Nanobody substitutions against a Ralstonia LuxR-type domain

The site on this Ralstonia HTH luxR-type domain-containing protein posed a problem of mixed chemistry. Its helices offered leucines and aromatic rings among acidic and basic side chains, with loop segments from both ends of the chain alongside. A binder had to cover the greasy surface without stranding polar groups or crowding like charges.

Target sequence: MLAERSPLAQLQERLAPHESRVLHLLLTEAAEKQIAEQLGLAISTTHSYITNVYRKFGVRGRAGLMSLWLKEMQNR

Starting nanobody (VHH): QVQLVETGGGLVQPGGSLRLSCTASGFTISKHIMTWYRQAPGKQRELVAVIFTYDDPTNYTDSVRGRFTISRDNTKNMVYLQMNSLKPEDTAVYYCNVAFGNSWGQGTQVTVSS

Predicted starting complex, target first:
Amino acid sequence: MLAERSPLAQLQERLAPHESRVLHLLLTEAAEKQIAEQLGLAISTTHSYITNVYRKFGVRGRAGLMSLWLKEMQNR
Amino acid sequence: QVQLVETGGGLVQPGGSLRLSCTASGFTISKHIMTWYRQAPGKQRELVAVIFTYDDPTNYTDSVRGRFTISRDNTKNMVYLQMNSLKPEDTAVYYCNVAFGNSWGQGTQVTVSS
């Protein structure tokens, strides 16, 4: 029996490439400056990608994103 | 529609190796975070490994880090789990999935016993 994918599974298709890289780094506890360095981007540009990731996942910040991730990690 | 089919499990001695495969259909894996989970008898399903999109960075639960490797082939729509230095504690049914996905396959049994 096949089931419909969840909204969070579907939204992954709409992430821009740098948003996908930012998502990974946000989950590693890297600071925004470290993320910018790893991506080779200005701080302000990196902040925009981070903000877009939070918006797309419907969270207000990293704590919210981590909460979603921890639920995915646990009791599946 | 969405299907995930795990294969490659089997019986192996401690220290041995197995390579698990996951065939996805009904969606393309290239833009999705893909995961492997395992469930031992009487225990809850636990995350084992994750592979992210774009440049495919990976992460692992501590008990398998350095022994297991998750990878993917976007052209074949497949995800893999290379398992080396297997221990009896790795005995479980292994499942792949999309992160945040609601669909589960039947899994593939891995049994590590002397």

All structures and binding changes here came from computational prediction, and none was measured. Residues are numbered sequentially along each chain, without an antibody numbering scheme. Each trial was built on and compared with the reference, meaning the best design up to that point. Substitutions were always in the binder.

Trial 1. Glutamate in place of Val98, in CDR3, greatly reduced predicted binding. The valine had only grazed the target's Ala9, Gln12, Glu72 and Arg76, and the variant could not be placed reliably. A carboxylate may have been costly in a sheltered spot near Glu72. The starting design remained the reference.

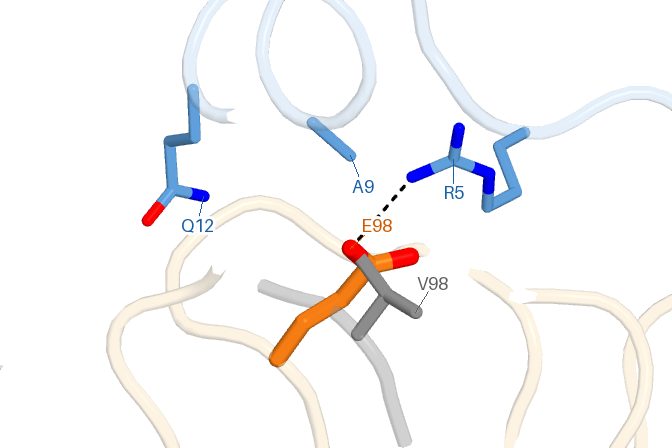
Glutamate in place of Val98 near target Arg5, Ala9 and Gln12, with the old side chain gray, the new one orange and target residues blue. Here and below, any dashes link polar atoms that lie close in one sampled model; some don't hold up in repeat predictions, and the text doesn't count them.

Trial 2. With phenylalanine in place of Tyr54, in CDR2, predicted binding was sharply reduced. The tyrosine had rested against the target's Pro17 and Ser20. Only a hydroxyl was removed, yet no dependable complex emerged. That group had no identified hydrogen bond, so the contacts left the loss unexplained. Tyrosine stayed.

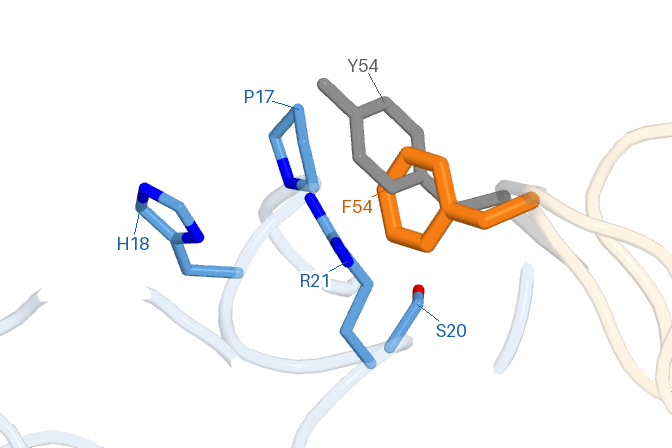
Phenylalanine in place of Tyr54, with target Pro17, His18, Ser20 and Arg21.

Trial 3. Tryptophan in place of Phe100, in CDR3, improved predicted binding. The phenylalanine had sat among the target's Leu8, Ala9, Leu68, Trp69 and Glu72. Tryptophan gave up Ala9 but reached Phe57 and added a hydrogen bond to the backbone of Leu68, while preserving its own backbone bonds to Ser6 and Glu72. The larger indole probably filled this hydrophobic pocket better and supplied a donor that phenylalanine lacks. This design became the reference.

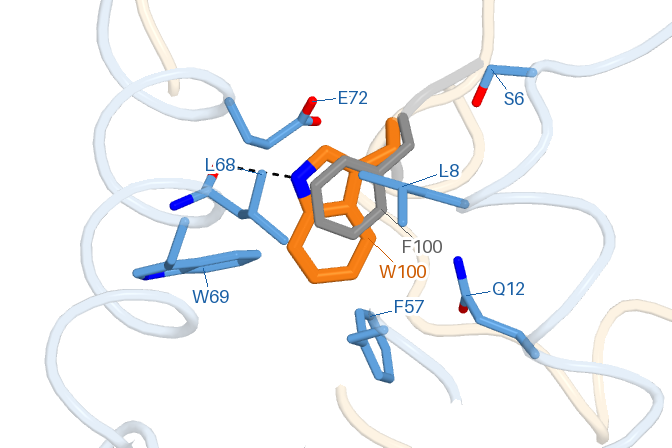
Tryptophan in place of Phe100, among target Leu8, Phe57, Leu68, Trp69 and Glu72.

Trial 4. Glutamate in place of Asn97, in CDR3, was expected to hurt badly. The asparagine had hardly met the target's Arg76. Glutamate formed a salt bridge with it but also lay close to the target's Glu72. Binder Tyr37 lost a hydrogen bond to Glu72, Val98 lost its packing on Ala9, and binder Arg45 ended up near the like-charged Arg76. Repulsion and lost contacts apparently outweighed the new ion pair, and the substitution was dropped.

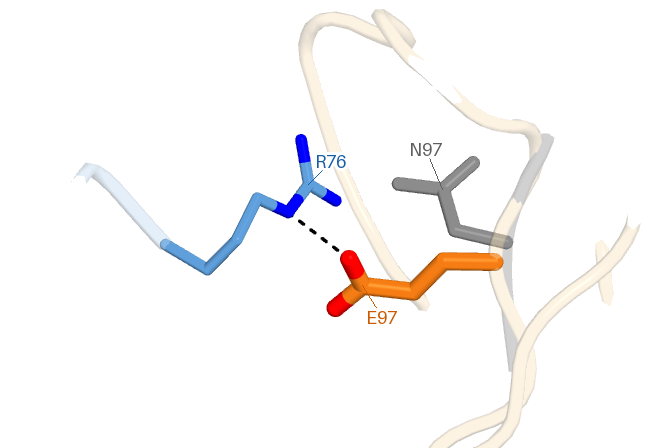
Glutamate in place of Asn97, beside target Arg76.

Trial 5. Lysine in place of Asn102, in CDR3, reduced predicted binding by a wide margin. The asparagine had lain against the target's Ser6, whereas the variant had no trustworthy placement. A long, positive side chain may have fitted poorly near the target's Arg5 and Arg76. Asparagine was retained.

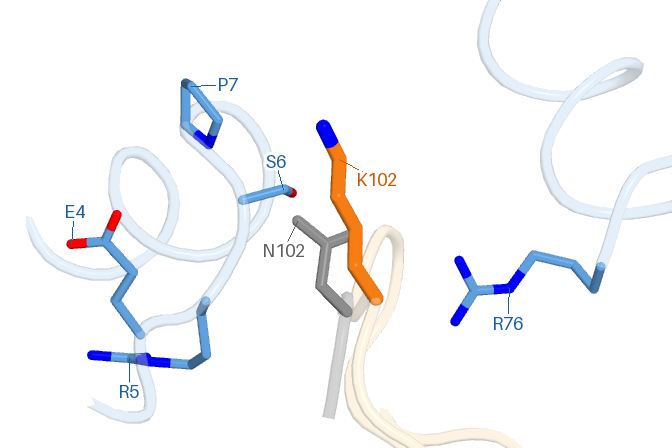
Lysine in place of Asn102, overlaid on the earlier design's pose near target Glu4, Arg5, Ser6 and Arg76.

Trial 6. Tyrosine in place of Phe27, in CDR1, came together with glutamine in place of Gly101, in CDR3, and predicted binding was improved. Phenylalanine had only brushed the target's Arg5 and Glu13; tyrosine packed against Arg5 and Ala9 and hydrogen-bonded to the backbone of Ser6. Glutamine kept the glycine's backbone bond to Arg76 and added bonds to the backbone of Glu4 and Ser6. Binder Val2 also paired backbone to backbone with target Ala3, although Phe52 lost contact with target Leu27 and Val98 with Ala9. The pair seemed to secure the target's N-terminal loop through its exposed peptide groups. Neither could be credited alone, and both entered the reference.

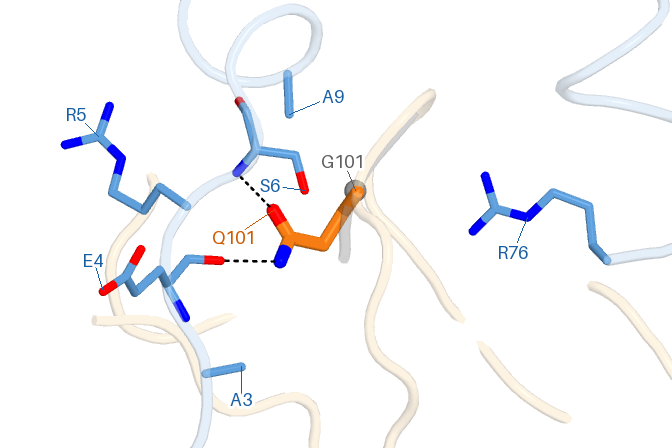
Glutamine in place of Gly101, with target Glu4, Arg5, Ser6 and Arg76.

Trial 7. Glutamate in place of His32, in CDR1, was expected to hurt severely. Histidine had hydrogen-bonded to the backbone of the target's Ala9 and packed against Gln12 and Glu13. The variant yielded no credible complex. Glutamate probably failed to replace the ring as a donor and brought negative charge next to Glu13. Histidine stayed.

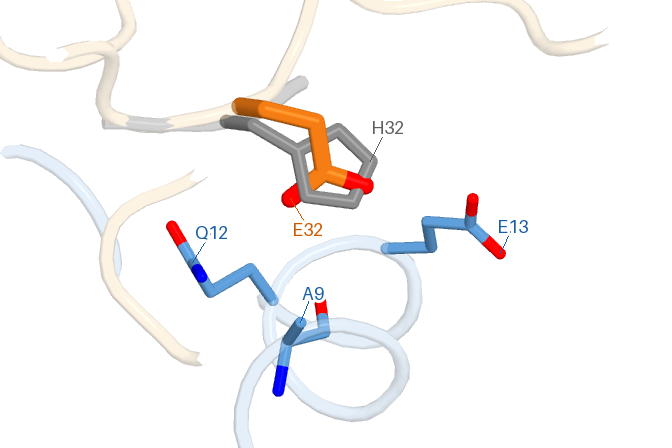
Glutamate in place of His32, overlaid on the earlier design's pose with target Ala9, Gln12 and Glu13.

Trial 8. Proline in place of Thr53, in CDR2, improved predicted binding. Both residues only skimmed the target's Ser20, and the gains appeared elsewhere. Binder Phe52 regained target Leu27, Tyr54 packed against Ser20, and the backbone of Thr28 bonded to target Glu13. Because proline restricts the backbone, it may have held CDR2 in a shape that presented its neighbors well. It was carried into the reference.

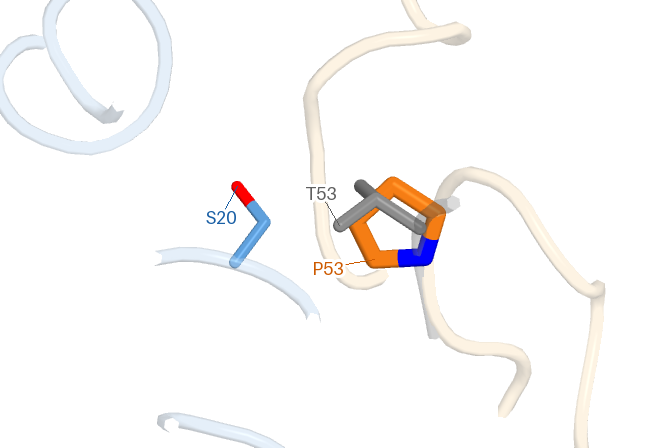
Proline in place of Thr53, near target Ser20.

Trial 9. Proline in place of Tyr54 left predicted binding essentially unchanged. Tyrosine now covered the target's Pro17, Ser20 and Arg21, while proline touched only Arg21. An aromatic ring was therefore dispensable here, perhaps because a stiffer loop offset the lost packing, though this did not explain the earlier phenylalanine result. The reference kept tyrosine.

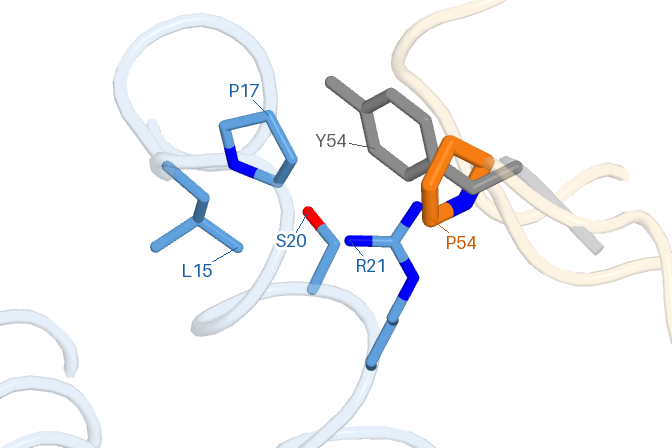
Proline in place of Tyr54, with target Leu15, Pro17, Ser20 and Arg21.

Trial 10. Threonine in place of Gln101 strongly reduced predicted binding. The backbone bond to the target's Arg76 survived, but the bonds to the backbone of Glu4 and Ser6 disappeared. Binder Val2 also lost its pairing with Ala3, and Tyr27 its hold on Ser6 and Ala9. New bonds from Asn97 to Arg76 and from Trp100 to Ser6 did not compensate. The short, branched side chain probably could not reach the N-terminal loop as glutamine had, and was rejected.

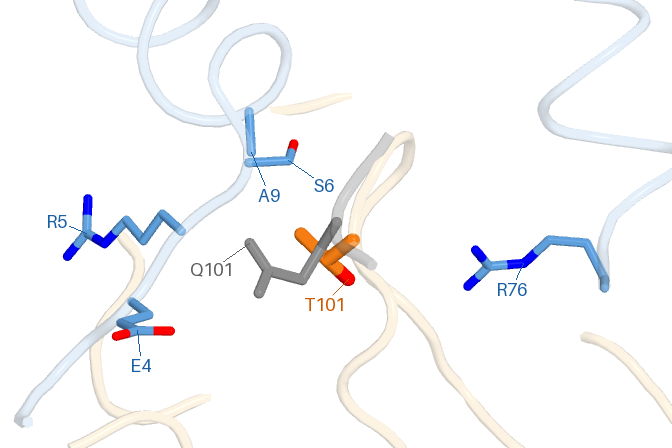
Threonine in place of Gln101, with target Glu4, Ser6 and Arg76.

Trial 11. Asparagine in place of Tyr27, combined with lysine in place of Thr28, both in CDR1, was expected to hurt. Asparagine traded the tyrosine's contacts with target Arg5, Ser6 and Ala9 for a hydrogen bond to Glu13. Lysine lost the threonine's backbone bond to Glu13 and found no lasting partner. Binder Val2, His32 and Ile33 also shed contacts, suggesting a wider loosening. The cost could not be divided between the substitutions, and neither was kept.

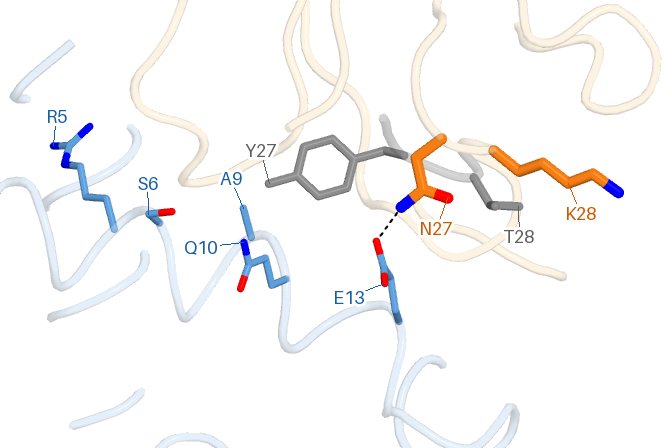
Asparagine in place of Tyr27 and lysine in place of Thr28, with target Arg5, Ser6, Ala9 and Glu13.

Trial 12. With alanine in place of Asp55, in CDR2, predicted binding was greatly reduced. Aspartate had formed a salt bridge with the target's Arg21, whereas alanine merely grazed His24. Binder Gln101 also lost its backbone bond to Arg76. The ion pair probably anchored this edge of the interface, and aspartate was retained.

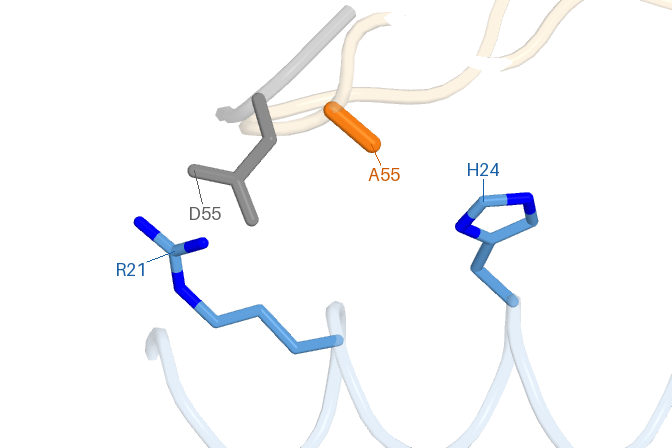
Alanine in place of Asp55, with target Arg21 and His24.

Trial 13. Glutamate in place of Tyr54 was expected to hurt considerably. The tyrosine's packing on the target's Pro17, Ser20 and Arg21 gave way to an unreliable pose. Although Arg21 offered an opposite charge, it was already paired with binder Asp55, and a second acid may have been hard to accommodate. The reference stood.

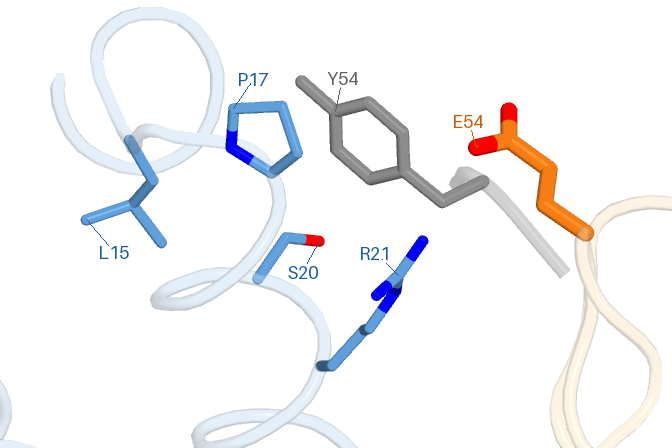
Glutamate in place of Tyr54, with target Pro17, Ser20 and Arg21.

Trial 14. Arginine in place of Tyr27, along with phenylalanine in place of Tyr54, reduced predicted binding drastically. The tyrosines had engaged the target around Arg5 and Pro17, respectively, and the variant had no convincing placement. Arginine might have been repelled by Arg5, but the phenylalanine substitution had already been damaging alone in an earlier background, so arginine's share was unknown. Both were discarded.

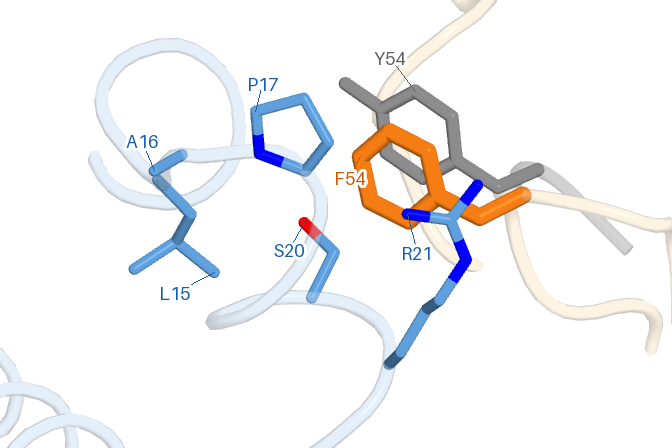
Phenylalanine in place of Tyr54, overlaid on the earlier design's pose with target Pro17, Ser20 and Arg21.

Trial 15. With tryptophan in place of Tyr27, predicted binding was about the same. The indole preserved packing on the target's Arg5 and Ala9 but lacked the bond to the Ser6 backbone, and binder Thr28 lost its bond to Glu13. Meanwhile, binder Val2 and Gln101 gained packing on Arg5, and Gln101 gained a bond to Ser6. These exchanges seemed to cancel, and tyrosine remained.

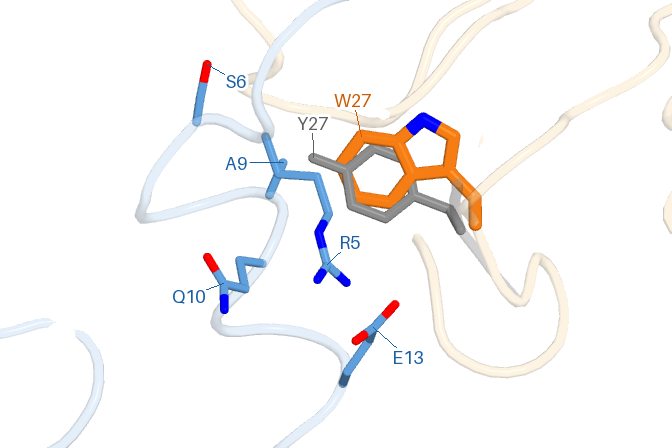
Tryptophan in place of Tyr27, with target Arg5, Ser6, Ala9 and Glu13.

Trial 16. Phenylalanine in place of Tyr27, a return to the starting residue, sharply reduced predicted binding. No reliable complex was found. Losing the hydroxyl's likely bond to the target's Ser6 backbone could be only part of the reason, since tryptophan had managed without it and phenylalanine had been tolerated originally. The preference apparently depended on the other substitutions by then in place. Tyrosine was kept.

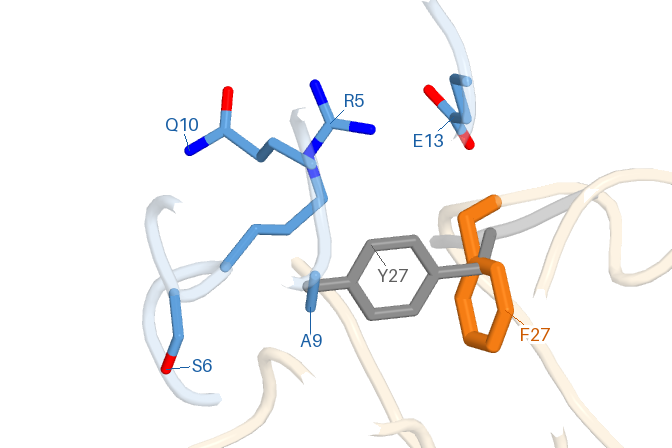
Phenylalanine in place of Tyr27, overlaid on the earlier design's pose with target Arg5, Ser6 and Ala9.

Trial 17. Tyrosine in place of Pro57, in CDR2, was expected to hurt heavily. Proline had packed against the target's His24, and the variant could not be positioned with confidence. The bulky ring may have crowded that helix, or the loop may have needed proline's rigidity. The reference was unaltered.

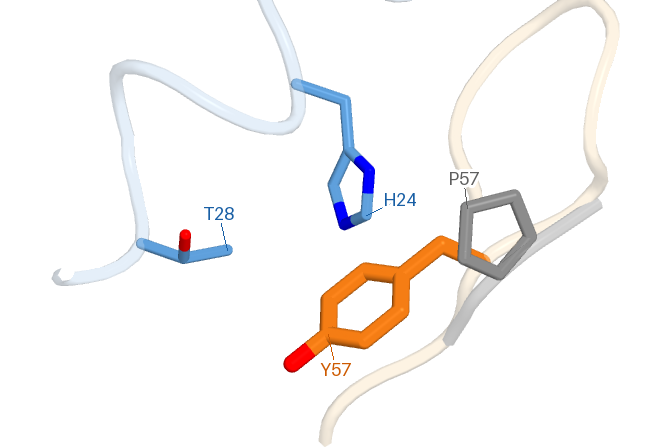
Tyrosine in place of Pro57, overlaid on the earlier design's pose with target His24 and Thr28.

The best design overall came from trial 8 and carried Tyr27, Pro53, Trp100 and Gln101. Its predicted binding was greatly improved over the start, and its interface was modelled with confidence.

Final sequence: QVQLVETGGGLVQPGGSLRLSCTASGYTISKHIMTWYRQAPGKQRELVAVIFPYDDPTNYTDSVRGRFTISRDNTKNMVYLQMNSLKPEDTAVYYCNVAWQNSWGQGTQVTVSS

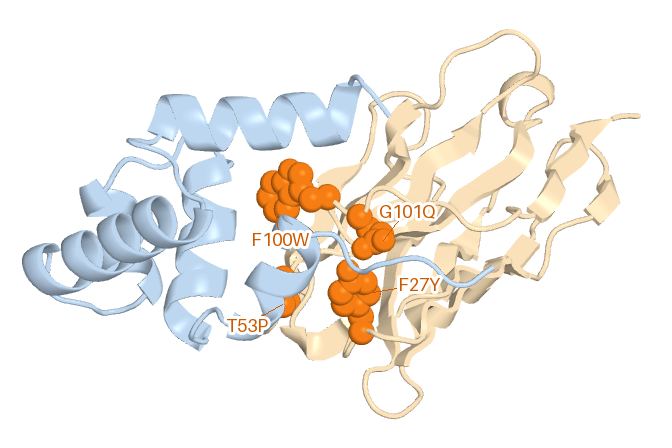
The final complex, with the target pale blue, the binder pale orange and side chains that differ from the start as orange spheres.

The predictions favored tryptophan at binder position 100, filling the target's pocket of Leu8, Phe57, Leu68 and Trp69. At the target's N-terminal loop, they favored a long amide at 101 to reach backbone groups, asparagine at 102, and tyrosine or tryptophan at 27 against Arg5 and Ala9. His32 suited the stretch from Ala9 to Glu13. In CDR2, the preferred arrangement was proline at 53 and 57, tyrosine or proline at 54, and aspartate at 55 facing target Arg21. Binder Tyr37 and Phe52 also supported the modelled interface but were never varied.

The predictions disfavored glutamate at binder positions 32, 54, 97 and 98, lysine at 102, threonine at 101, tyrosine at 57 and loss of the acid at 55. Even phenylalanine was a poor stand-in for tyrosine at 27 or 54. On this site, added charge fared badly, while aromatic packing and neutral hydrogen bonds to the target's backbone were favored.